The target was uracil-DNA glycosylase from a Nitrospinota bacterium.

Target sequence: MADQPAILSKANGNLHANIVFVAEAPGRFGAGRTGIPFHGDKSGDNFETLLAHIGLTRKDVFITNAALCNPLENGNNRRPKTSEIKNCQPFLKKTLDLICPEVVVTLGSTGLQAINLILGTRYQLKDRVAQPLTTPGFILFPLYHPSPRVTNWMRPLAQQKKDFKKIPRSTGE

Starting minibinder sequence: MRKLKAKNLKEAKENLIDAKMWLILFKFFLEDVFKFGVNPSQRAQLQEYKEDVKEAKEDVKYYEAQ

All structures and binding effects described here were predicted from computer-built interfaces, and none was measured.

## Variant 1: N39→T

On a first assessment, N39→T, in the loop between the binder's helices, was predicted to help binding. The asparagine had only grazed target Q4, and the threonine made no steady contact, so the interface offered no clear explanation. This variant became the working design.

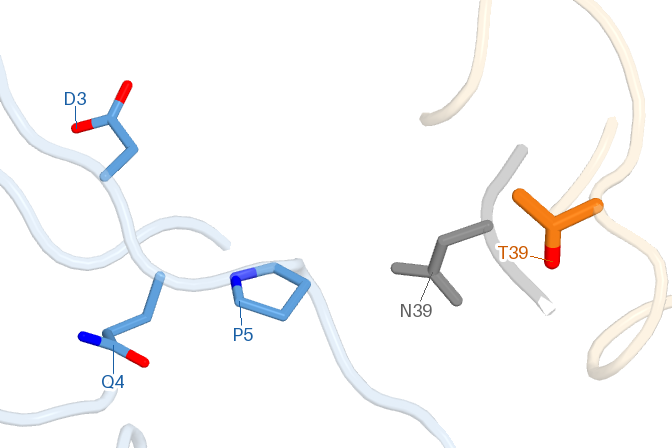
N39→T near target D3, Q4 and P5, with the old side chain gray, the new one orange and target residues blue. Dashes in these pictures mark polar contacts in a single prediction; the description keeps to bonds found in a majority of the models.

## Variant 2: G37→P

Given G37→P in the same loop, the model expected diminished binding. Neither residue held a steady contact, but the pose shifted, and despite some gains elsewhere, binder F29 lost target A6 and L8. Proline restricts the backbone far more than glycine and may have distorted the loop. G37 was retained.

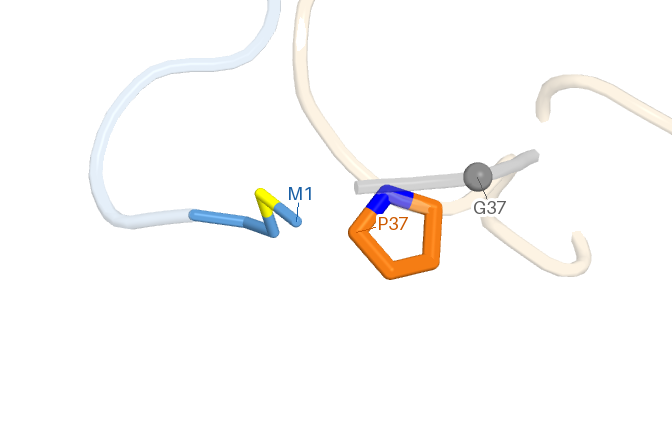
G37→P near target M1, with the old binder laid onto the new pose.

## Variant 3: L25→F, D32→E and V33→T

With L25→F, D32→E and V33→T in its first helix, the binder was predicted to form the complex far less readily. All three original residues had touched target F91. Binder L25 had also lain against target L8, F62, T95 and L98, D32 had formed a salt bridge with target K94, and V33 had met target L68. The variant could not be placed reliably on the target, and no single mutation could be blamed. All three were dropped.

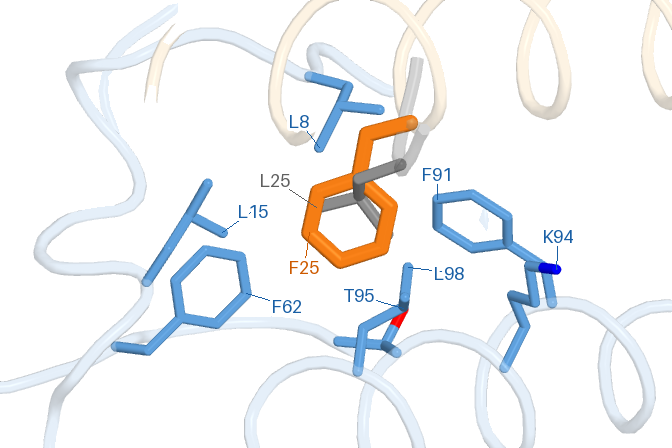
L25→F with target L8, L15, F62, F91, K94, T95 and L98.

## Variant 4: F29→L

F29→L, in the first helix, appeared in the model to hurt binding badly. The phenylalanine had spanned target A6, I7, L8, L68 and F91, whereas leucine no longer reached A6 or L68. Binder V33 also lost target F91. This broad, mostly nonpolar patch probably needed the area of an aromatic ring, and F29 stayed.

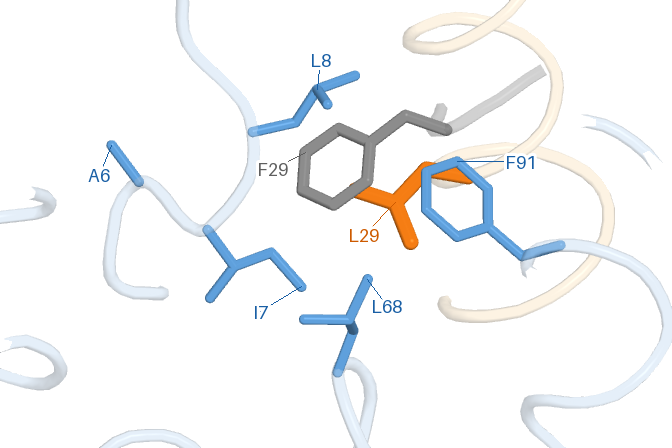
F29→L with target A6, I7, L8, L68 and F91.

## Variant 5: M21→K, W22→L and Y49→F

For M21→K and W22→L in the first helix, together with Y49→F in the second, the model anticipated improved binding. Like the methionine, K21 rested against target L15 and L98, but it also hydrogen-bonded to their backbones, giving up target H16. Lysine suits such a spot because it carries a donor on a long hydrocarbon stem.

Binder L22 kept the tryptophan's contacts with target S9, K10 and L15, and exchanged F62 for L8. Binder Y49 had lain against target K10, while F49 only brushed target L8 and S9. In the shifted pose, binder E14 reached target H16 and binder D18 bonded to the backbone of target L15. The credit could not be divided, and all three mutations entered the working design.

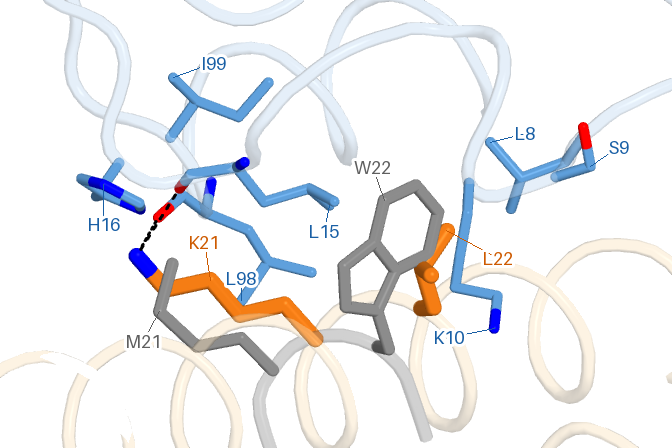
W22→L and M21→K with target L8, S9, K10, L15, H16, L98 and I99.

## Variant 6: L22→Y

After L22→Y, the complex was expected to form less readily. Tyrosine kept the leucine's partners, added target F62 and hydrogen-bonded to the backbones of target S9 and G13, while binder E14 lost target H16. The added contacts did not explain the decline, though burying a hydroxyl can cost more than its bonds return. L22 remained.

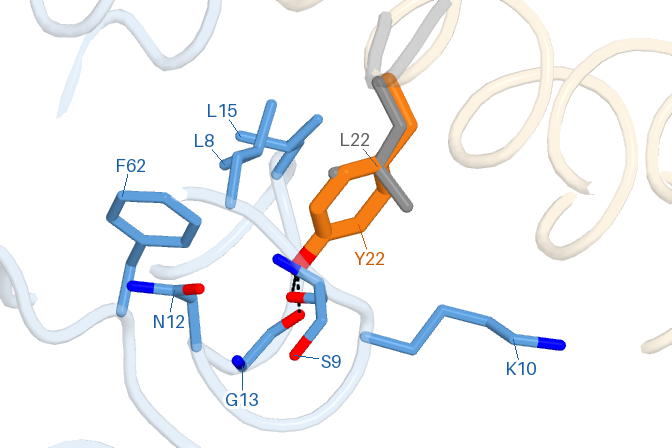
L22→Y with target L8, S9, K10, N12, G13, L15 and F62.

## Variant 7: L25→H

L25→H seemed, by calculation, to hurt binding. Histidine touched the same target residues as leucine (L8, F91, K94, T95 and L98) and added a hydrogen bond to T95. However, the pose moved, and binder D18 and K21 both lost their bonds to the backbone of target L15. A rigid, polar ring probably fitted this largely hydrophobic helical face poorly, and the mutation was not kept.

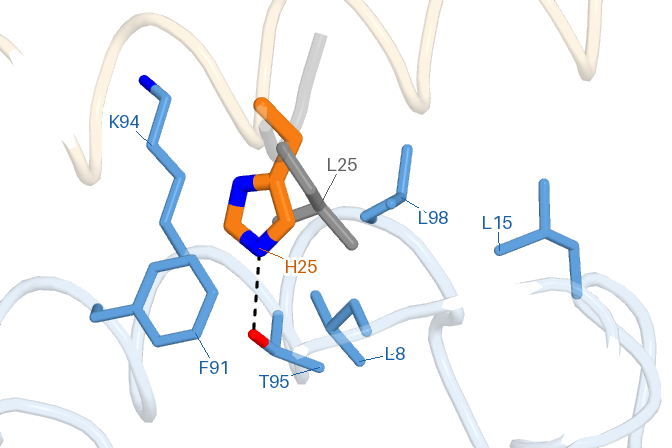
L25→H with target L8, L15, F91, K94, T95 and L98.

## Variant 8: F26→L

Given F26→L in the first helix, the model expected better binding. The phenylalanine had scarcely met target L8, and leucine had no steady partner. Nearby, binder F29 and V33 gained target C69 and V33 regained target F91, while binder L25 lost target L8 and F29 lost target L68. Removing a marginal ring may have let the helix settle differently. The variant became the working design.

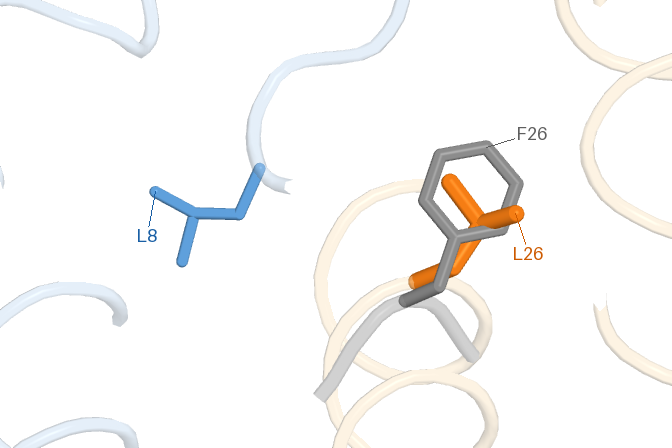
F26→L beside target L8.

## Variant 9: V33→M

With V33→M, late in the first helix, the complex was predicted to form about as readily as before. Methionine kept the valine's contacts with target C69 and F91 and extended to P90, but binder F34 lost target P71. The two changes may have offset each other, and the working design kept V33.

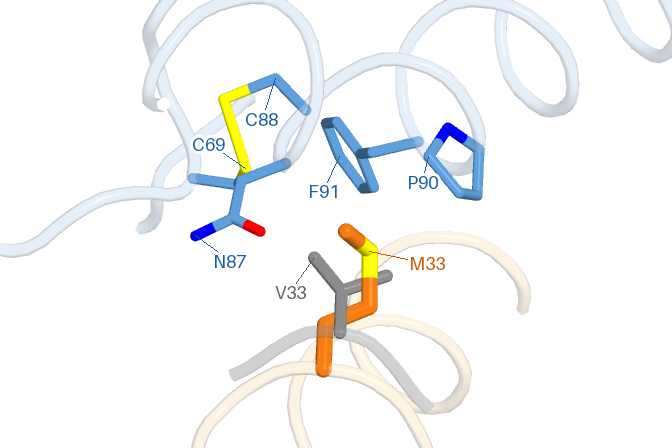
V33→M with target C69, N87, C88, P90 and F91.

## Variant 10: D18→E

D18→E, in the first helix, was computed to hurt binding severely. Aspartate had hydrogen-bonded to target H16 and the backbone of target L15. Glutamate preserved both bonds and added contact with target N14, but binder K21 no longer packed against target L98, and binder F29 lost target I7. Accommodating the extra methylene may have disturbed the fit farther along the helix. D18 was retained.

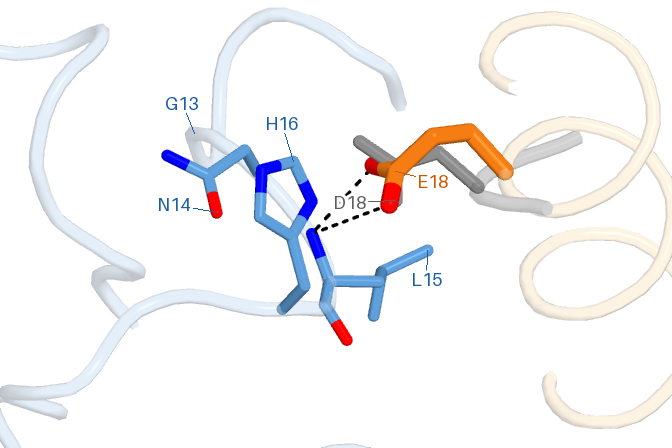
D18→E with target G13, N14, L15 and H16.

## Variant 11: E14→D

For E14→D, earlier in the same helix, the model expected essentially unaltered binding. Both acids lay against target H16, and no other contact changed, suggesting that length mattered little at this edge of the interface. E14 stayed.

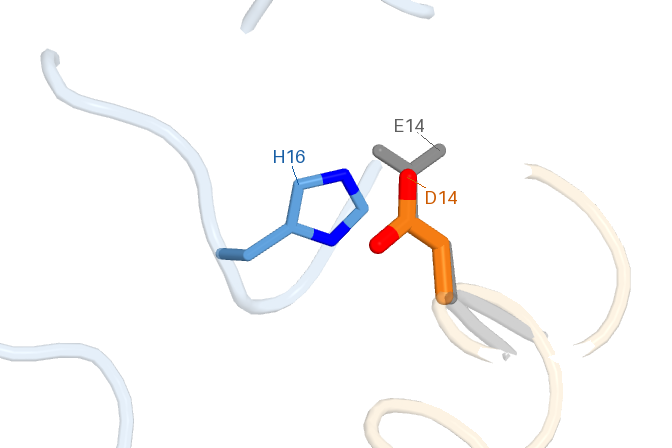
E14→D beside target H16.

## Variant 12: Q45→Y

Carrying Q45→Y in its second helix, the binder was predicted to associate less readily. Glutamine had packed against target A6 and hydrogen-bonded to its backbone. Tyrosine instead touched target Q4 and bonded to the backbone of target L8. Binder F29 and V33 lost target C69, and binder K5 came near the like-charged target K10. The ring may have been too bulky beside this target loop, and Q45 was kept.

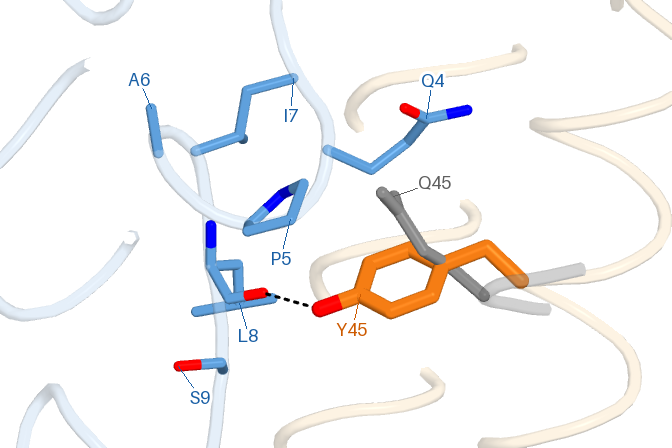
Q45→Y with target Q4, P5, A6, I7, L8 and S9.

## Variant 13: D18→S

D18→S looked detrimental to binding in the model. Serine kept the bond to the backbone of target L15, but lost the aspartate's packing against that residue and its bond to target H16. Taken with the glutamate variant, this suggested that the site favored a carboxylate at a particular distance from the helix. D18 again remained.

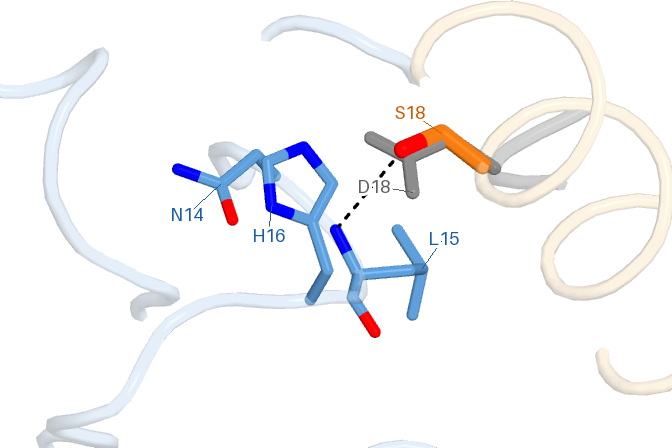
D18→S with target N14, L15 and H16.

## Variant 14: L25→F

Given L25→F alone, the model expected greatly diminished binding. Phenylalanine kept target F91, T95 and L98 and exchanged K94 for L8. Binder D18 lost its bond to target L15, and binder K21 its packing against target L98. Since histidine had also disrupted these neighbors, ring shape seemed a likelier problem than polarity alone. This mutation may have been enough to account for the third variant's result, and it was discarded.

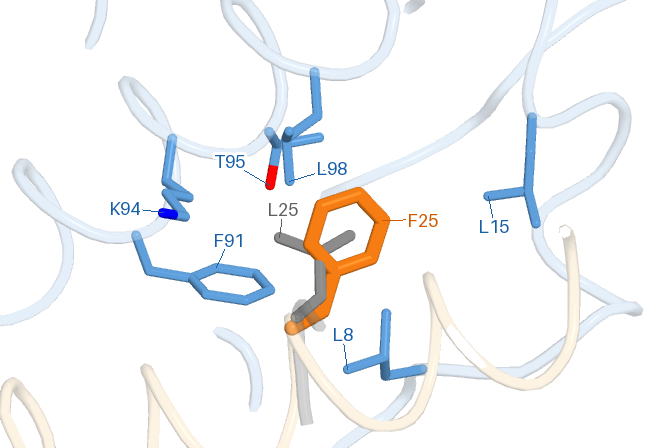
L25→F with target L8, L15, F91, K94, T95 and L98.

## Variant 15: E14→R, D18→N and T39→E

With E14→R, D18→N and T39→E, the complex was predicted to form much less readily. Binder R14 only skimmed target H16, against which the glutamate had packed, and binder N18 held target L15 but lost the bond to H16. In the working design, T39 had come to touch target Q4 and hydrogen-bond to target D3; E39 made only glancing contact with target A2 and D3, perhaps repelled by the latter's charge. The effects could not be separated, and none of the mutations was kept.

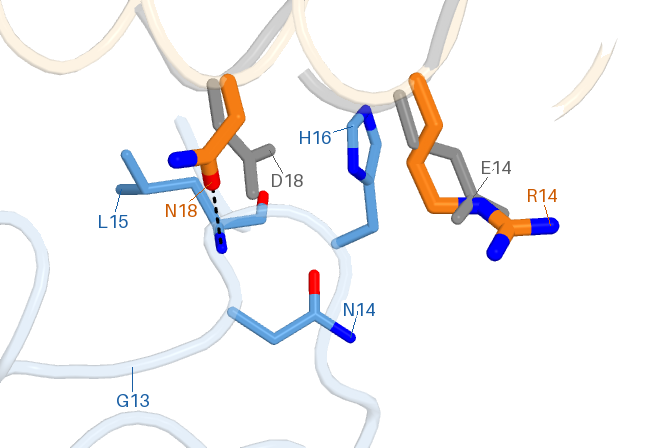
D18→N and E14→R with target G13, N14, L15 and H16.

## Variant 16: K21→E

K21→E was predicted to weaken binding. Lysine had packed against target L15 and L98 and bonded to both backbones, whereas glutamate merely grazed them and H16. Binder D18 also lost its bond to target L15. A carboxylate cannot donate hydrogen bonds to backbone carbonyls, which probably contributed to the decline. K21 stayed.

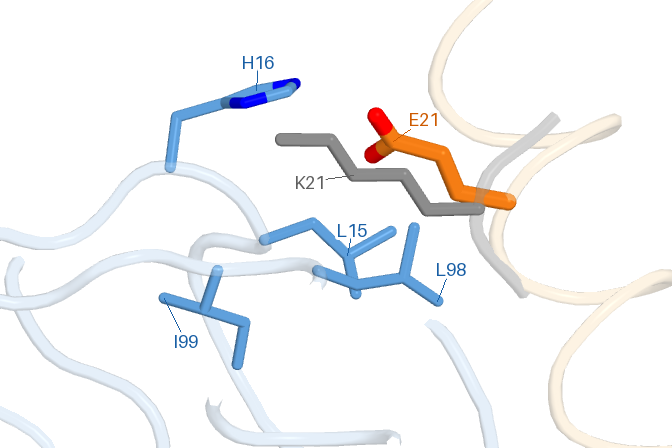
K21→E with target L15, H16, L98 and I99.

## What the predictions favored

The best design was the eighth variant, carrying M21→K, W22→L, F26→L, N39→T and Y49→F. It had a confidently modelled interface and far better predicted binding than the starting design.

Final sequence: MRKLKAKNLKEAKENLIDAKKLLILLKFFLEDVFKFGVTPSQRAQLQEFKEDVKEAKEDVKYYEAQ

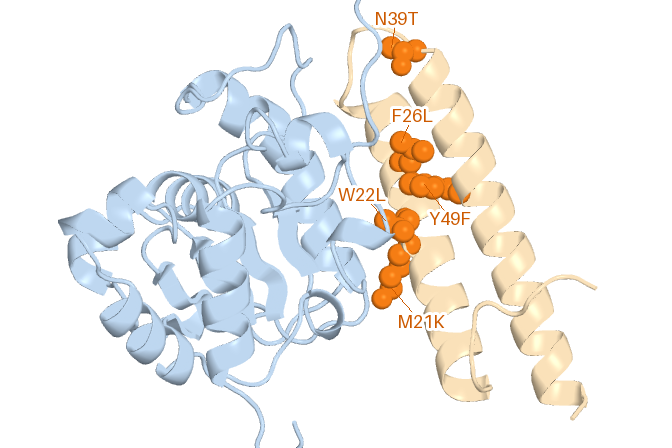
The final complex, with the target pale blue, the binder pale orange and side chains that differ from the start as orange spheres.

The binder's first helix carried most of the interface. Against target F91, K94, T95 and L98, the predictions favored leucine over a ring at binder position 25, flanked by I24 and F28. Position 29 favored phenylalanine over leucine for the patch around target I7, C69 and F91, and position 22 favored leucine over tyrosine beside target L8 to K10. Around target L15, H16 and L98, the preferred polar partners were aspartate at binder position 18 and lysine at 21. Binder T39, S41 and Q45 bonded to the target's N-terminal loop, and binder D52 paired with target K10.

Binder position 14 tolerated either acid, 33 accepted valine or methionine, and 26 did better with leucine than phenylalanine. The predictions argued against proline at 37, tyrosine at 45, glutamate at 21 and a longer or shorter side chain at 18. Overall, this target favored side chains that fitted without displacing their neighbors, even over those that made extra contacts of their own.